Q: The target is a DUF86 domain-containing protein from Actinomyces: MRLTAYQLCQEALLHCERARRYAERDLSDPVVVDAIALRMAAMIDVLHRLPDSVRQECFGDEWGDIWGMRNRIVHGYMTVDPRVITLTVQQDLAQVEHEVRCWMQDHAQ

The starting minibinder is: MSKELKFKRLLWKVFLSGSDKQKKILKDFASTLSKEELEEFFENTLKIAEERHKKRGDSLGQLYIDLIKEEEEIYVKN

A: All structures and binding outcomes here are computed, not measured.

Q: What comes of changing the binder's aspartate 58 to glutamate and tyrosine 64 to tryptophan?

A: Asp58 touches target Met78, and Tyr64 rests against target Thr79 and Val80. The mutant is a far poorer predicted binder, with no reliable placement. The larger side chains may crowd this target loop.

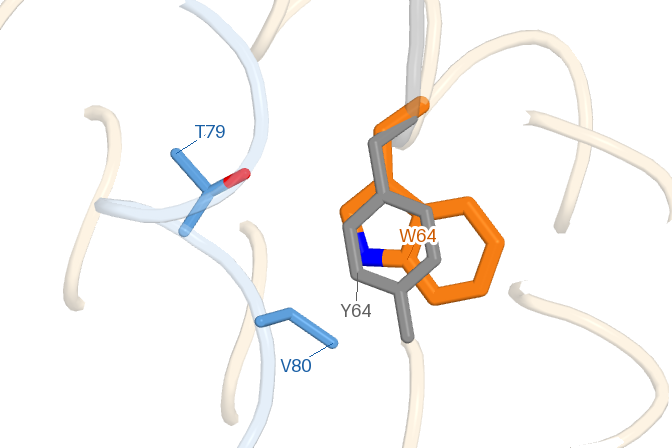
Tyrosine 64 to tryptophan, with the old side chain gray, the new one orange, and target Thr79 and Val80 blue. Here and below, any dashes link polar atoms that lie close in one sampled model; the text goes by what most predictions agree on, which may be fewer bonds.

Q: And aspartate 58 to isoleucine with leucine 60 to alanine?

A: They touch target Met78 and His75, respectively. This too is a far poorer predicted binder. Its position is uncertain, perhaps because the binder loop holding both changes shifts.

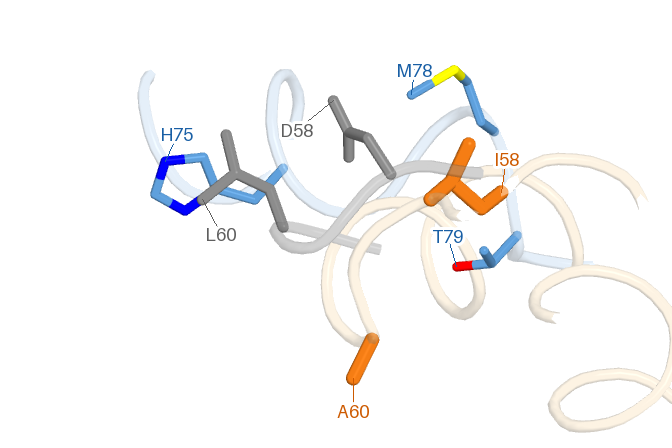
Leucine 60 to alanine and aspartate 58 to isoleucine, overlaid on the earlier pose near target His75 and Met78.

Q: Tryptophan 12 to tyrosine and tyrosine 64 to histidine?

A: Trp12 lies against target Ile73, Gly76, Val80 and Val84 and hydrogen-bonds to Thr88; Tyr64 meets Thr79 and Val80. The result is a much poorer predicted binder without a clear pose. Smaller rings probably cover this largely nonpolar patch less well.

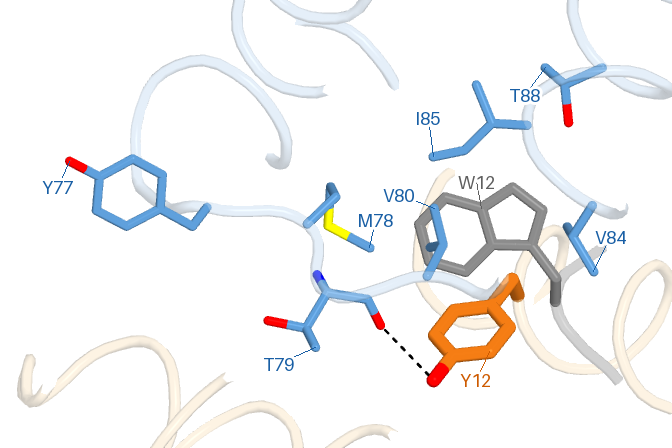
Tryptophan 12 to tyrosine, near target Val80, Val84 and Thr88.

Q: Histidine 53 to lysine and leucine 63 to glutamate?

A: His53 touches target Thr79, while Leu63 grazes His75. This is a better predicted binder and becomes the working design. Lys53 keeps its contact, and Glu63 forms a salt bridge with target Arg72 and a hydrogen bond with His75, plausibly explaining the gain, though neither change is tested alone.

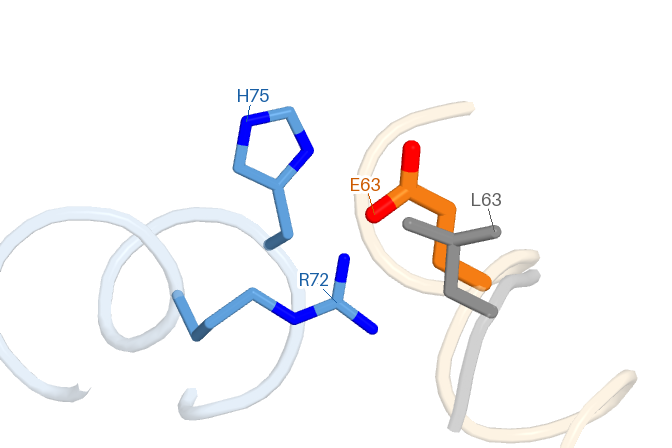
Leucine 63 to glutamate, beside target Arg72 and His75.

Q: What about glycine 61 to asparagine and tyrosine 64 to methionine?

A: Gly61 skims target His75, Met78 and Thr79; Tyr64 meets Thr79 and Val80. The mutant is a far poorer predicted binder. Both new residues touch Thr79, but Met64 misses Val80. Losing the ring or glycine's flexibility may be responsible.

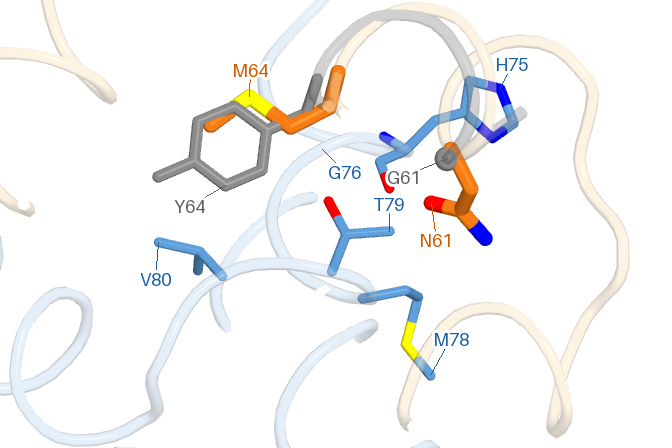
Tyrosine 64 to methionine and glycine 61 to asparagine, near target Thr79 and Val80.

Q: Lysine 13 to methionine and arginine 52 to serine?

A: Lys13 pairs with target Asp92, and Arg52 hydrogen-bonds to the target backbone at Met78 and Val80. Predicted binding is about the same, so the working design stays. Met13 still touches Asp92, while Ser52 hardly reaches the target, suggesting those polar bonds are dispensable.

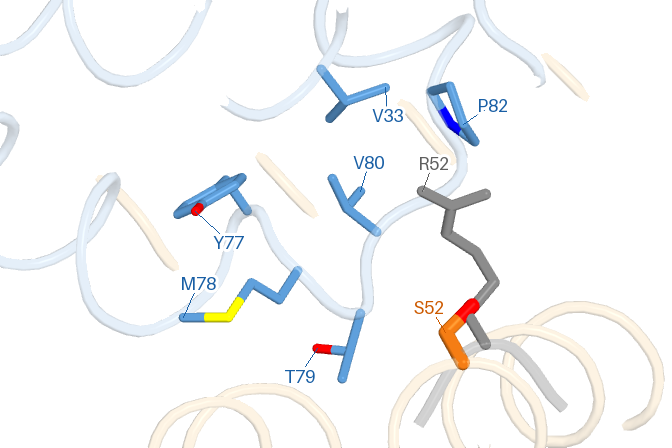
Arginine 52 to serine, near target Met78, Thr79 and Val80.

Q: Lysine 8 to valine and arginine 56 to tryptophan?

A: They form salt bridges with target Asp81 and Asp34, respectively. This makes a far poorer predicted binder. Val8 touches target Val84, and Trp56 meets Pro30 and Met78, but nonpolar packing apparently cannot replace the charge pairs.

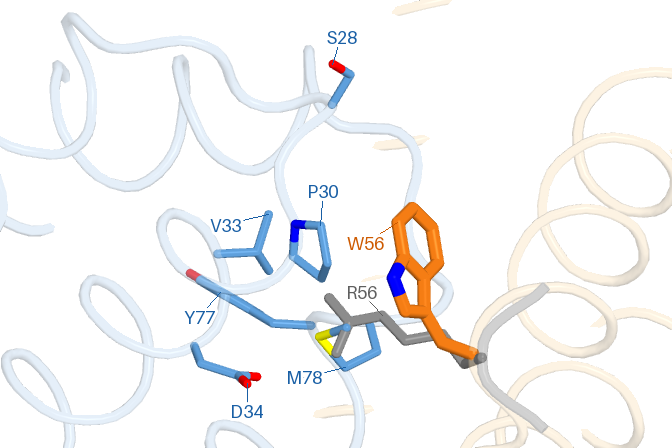
Arginine 56 to tryptophan, near target Pro30, Asp34 and Met78.

Q: Arginine 9 to proline and arginine 56 to tyrosine?

A: Arg9 touches target Leu87 and bonds with Gln91 and Asp92; Arg56 pairs with Asp34. The mutant is a much poorer predicted binder and cannot be placed reliably. Proline probably disrupts the binder's first helix, and tyrosine lacks arginine's charge.

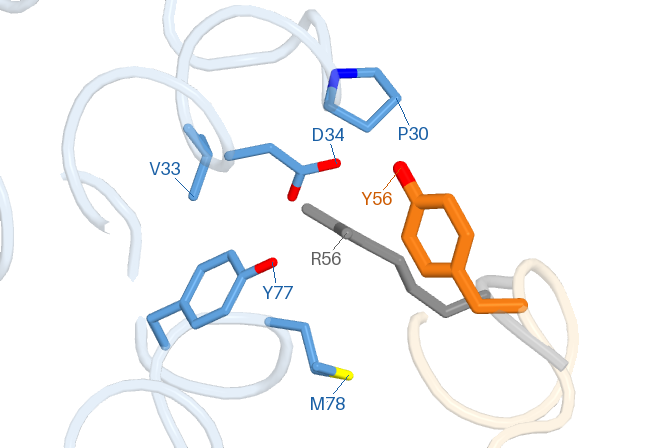
Arginine 56 to tyrosine, overlaid on the earlier pose near target Asp34 and Met78.

Q: How about phenylalanine 15 to methionine and aspartate 58 to asparagine?

A: Phe15 lies against target Arg72, His75 and Gly76; Asp58 now only brushes Met78. It is a poorer predicted binder. Met15 keeps a backbone hydrogen bond to Arg72 but packs only against His75, while Asn58 still brushes Met78. The ring's broad face may be missed.

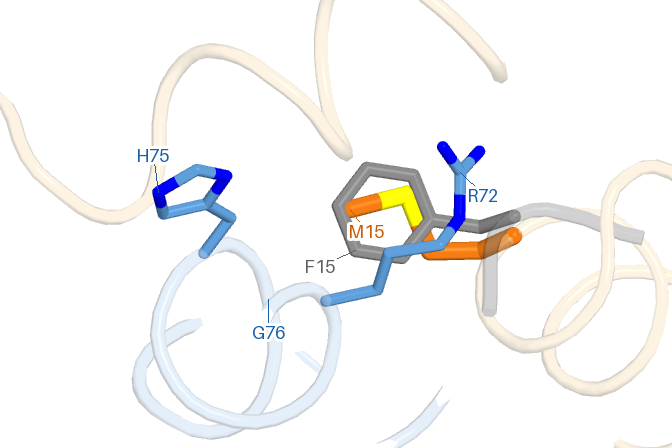
Phenylalanine 15 to methionine, beside target Arg72, His75 and Gly76.

Q: Tryptophan 12 to glutamate and leucine 16 to glutamine?

A: Trp12 covers target Gly76, Val80 and Val84; Leu16 covers Met69, Arg72 and Ile73. The result is a far poorer predicted binder with no dependable pose. Burying polar groups here is probably costly.

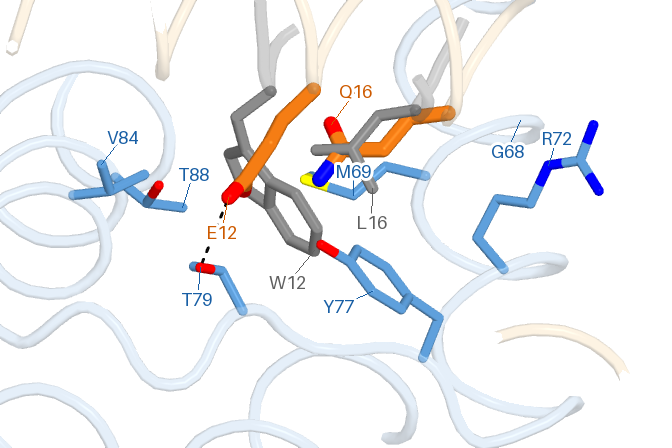
Tryptophan 12 to glutamate and leucine 16 to glutamine, near target Met69, Arg72 and Val84.

Q: Lysine 13 to phenylalanine and leucine 16 to glycine?

A: Lys13 pairs with target Asp92, and Leu16 sits against Met69, Arg72 and Ile73. This is a far poorer predicted binder. Phe13 makes a backbone hydrogen bond to Arg72, binder Phe15 loses its own, and Gly16 grazes target Tyr77. The helix seems to slip, perhaps for want of leucine's anchoring.

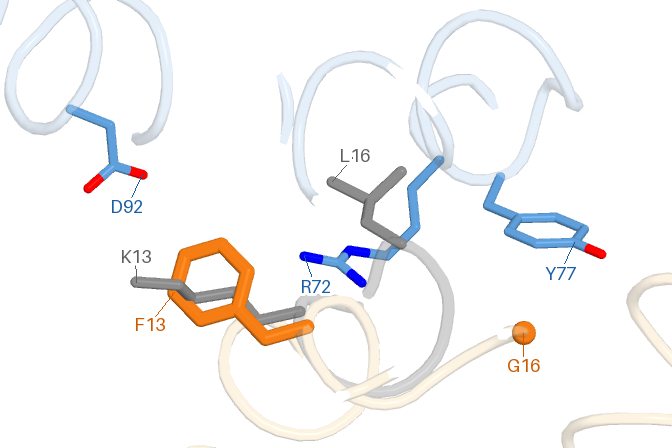
Leucine 16 to glycine and lysine 13 to phenylalanine near target Arg72, Tyr77 and Asp92, with the old binder overlaid on the new pose.

Q: Arginine 9 to tyrosine and arginine 52 to lysine?

A: Arg9 contacts target Leu87, Gln91 and Asp92; Arg52 bonds to the backbone of Met78 and Val80. The mutant is a better predicted binder, and both changes carry forward. Tyr9 lies against Leu87 and hydrogen-bonds to Asp92, while Lys52 touches target Thr79, Val80 and Pro82. Tyrosine's ring and hydroxyl may suit its mixed nonpolar and acidic surroundings.

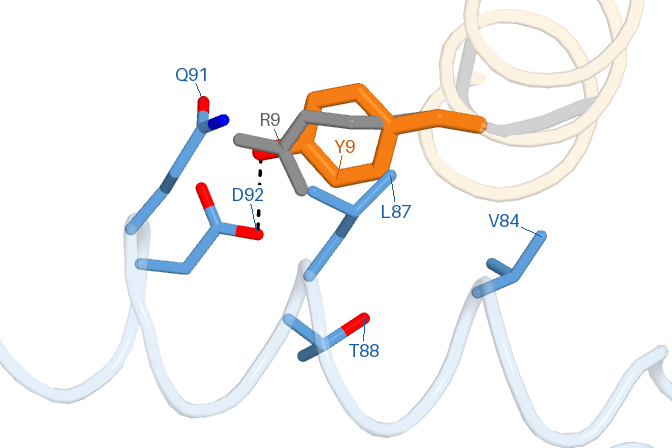
Arginine 9 to tyrosine, near target Leu87, Gln91 and Asp92.

Q: And methionine 1 to asparagine with tryptophan 12 to leucine?

A: Met1 touches target Leu87; Trp12 spans Gly76, Tyr77, Val80 and Val84 and bonds to Thr88. Together the changes give a poorer predicted binder. Asn1 makes no lasting contact, and Leu12 loses Val84 and Thr88, suggesting that reach matters as well as hydrophobicity.

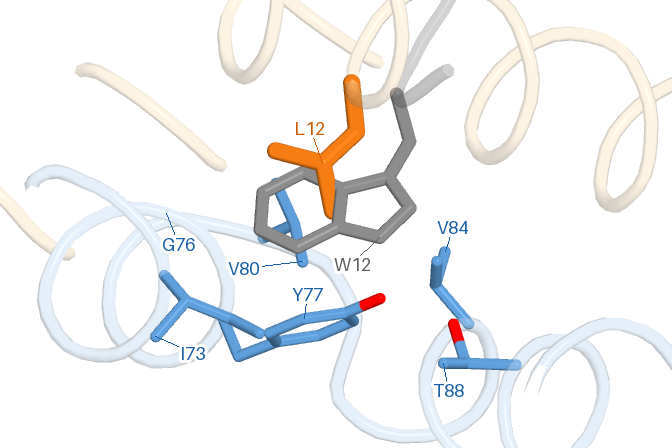
Tryptophan 12 to leucine, near target Val80, Val84 and Thr88.

Q: Leucine 5 to aspartate and lysine 8 to aspartate?

A: Leu5 rests against target Arg83 and Leu87, and Lys8 pairs with Asp81. This is a much poorer predicted binder, its placement uncertain. Asp5 gives up nonpolar packing, and Asp8 probably repels Asp81.

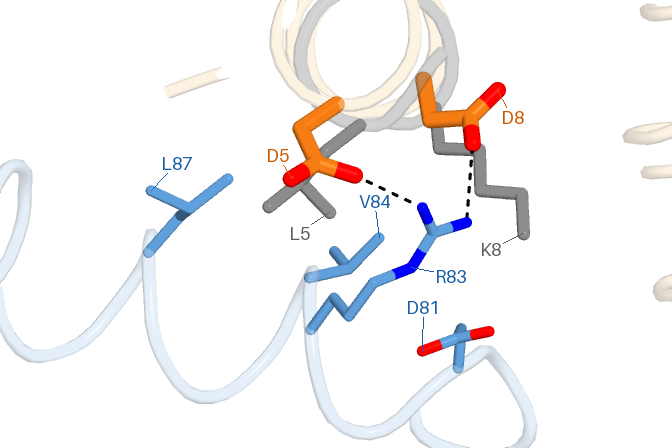
Lysine 8 to aspartate and leucine 5 to aspartate, near target Asp81, Arg83 and Leu87.

Q: Alanine 49 to glutamine and lysine 53 to glutamate?

A: Both only graze target Thr79. The mutant is a poorer predicted binder. Each new residue hydrogen-bonds to Thr79, but binder Trp12 and Phe15 lose target Gly76, so the new bonds may come at the first helix's expense.

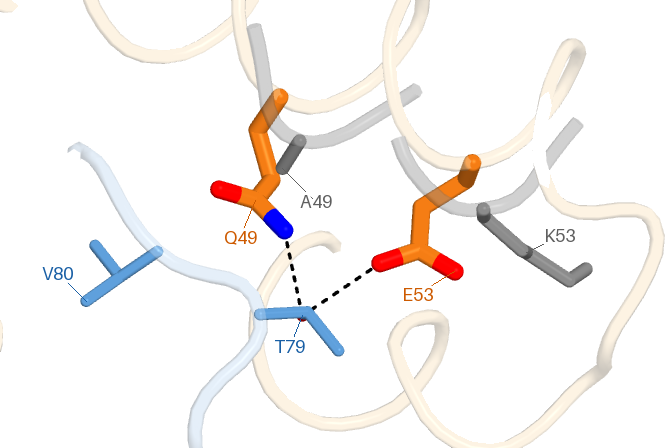
Alanine 49 to glutamine and lysine 53 to glutamate, beside target Thr79 and Val80.

Q: Lysine 55 to glutamate and leucine 60 to serine?

A: Lys55 has no consistent contact, and Leu60 touches target Met78. This is a better predicted binder and the new working design. Glu55 brushes target Ser28 and Pro30, and Ser60 keeps Met78. That explains little, though binder Arg56 gains a hydrogen bond to the Met78 backbone, hinting at a snugger fit.

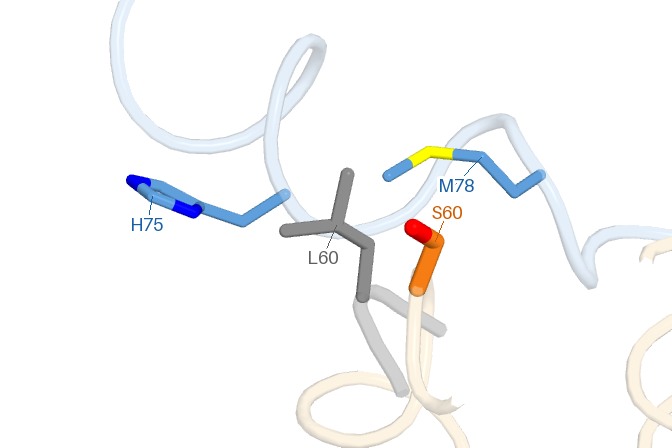
Leucine 60 to serine, near target His75 and Met78.

Q: What about serine 17 to histidine and alanine 49 to serine?

A: Ser17 skims target Asp65, and Ala49 now rests against Thr79. It is a comparable predicted binder, and neither change is kept. His17 reaches target Met69 and Ser49 bonds to the Thr79 backbone, apparently with little net benefit.

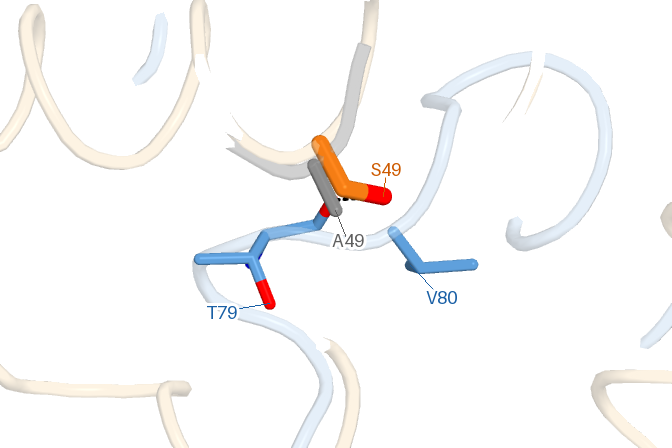
Alanine 49 to serine, beside target Thr79 and Val80.

Q: Lysine 8 to aspartate and alanine 49 to valine?

A: Lys8 pairs with target Asp81; Ala49 touches Thr79. The result is a far poorer predicted binder. Asp8 sits near Asp81, and Val49 scarcely meets Thr79. Charge repulsion is a likely cause, though valine's bulk may contribute.

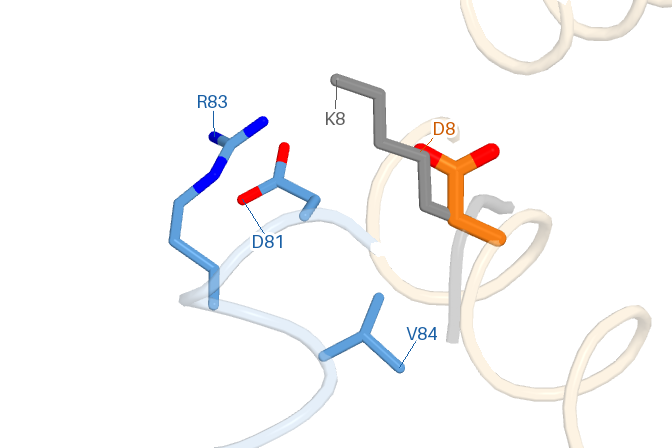
Lysine 8 to aspartate, near target Asp81, Arg83 and Val84.

Q: Tyrosine 9 to phenylalanine and arginine 56 to glutamine?

A: Tyr9 hydrogen-bonds to target Asp92; Arg56 bonds with Asp34 and the Met78 backbone. This mutant is a poorer predicted binder. Phe9 touches target Leu87 and Thr88, and Gln56 touches Met78, but those polar bonds are gone, which probably explains the decline.

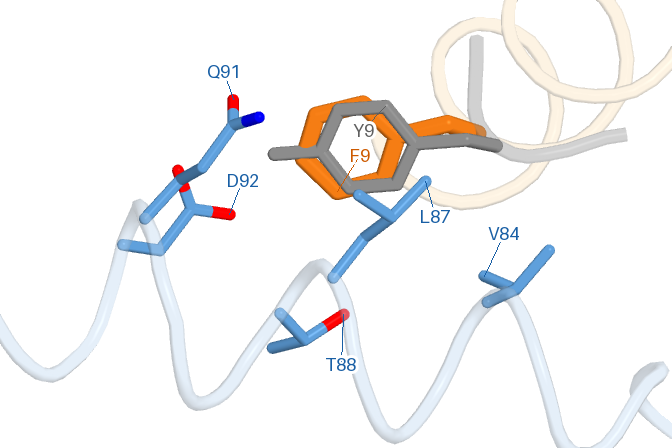
Tyrosine 9 to phenylalanine, near target Leu87, Thr88 and Asp92.

Q: Which design is best overall?

A: The working design, a far better predicted binder than the start, combines arginine 9 to tyrosine, arginine 52 to lysine, histidine 53 to lysine, lysine 55 to glutamate, leucine 60 to serine and leucine 63 to glutamate.

Its sequence is: MSKELKFKYLLWKVFLSGSDKQKKILKDFASTLSKEELEEFFENTLKIAEEKKKERGDSSGQEYIDLIKEEEEIYVKN

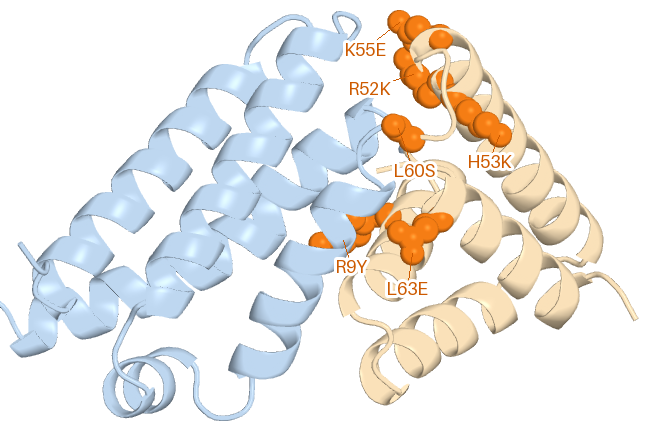
The final complex, with the target pale blue, the binder pale orange and the changed side chains as orange spheres.

Q: What does this target want from a binder?

A: Since changes come in pairs, individual roles are inferred. Along the binder's first helix, the predictions favor large nonpolar side chains: Trp12 against target Val80 and Val84, Phe15 over Gly76, Leu16 against Met69 and Ile73, and Leu5 beside Leu87. Around these they favor polar partners, with binder Lys8, Tyr9, Arg56 and Glu63 meeting target Asp81, Asp92, Asp34 and His75, respectively. Near the target's Met78 to Val80 loop, they favor keeping binder Tyr64 and Gly61 and a small residue at 49, while position 52 is more forgiving.

They disfavor acid at binder position 8, smaller or polar replacements at 12 and 16, proline or glycine within the first helix, and losing the positive charge at 56.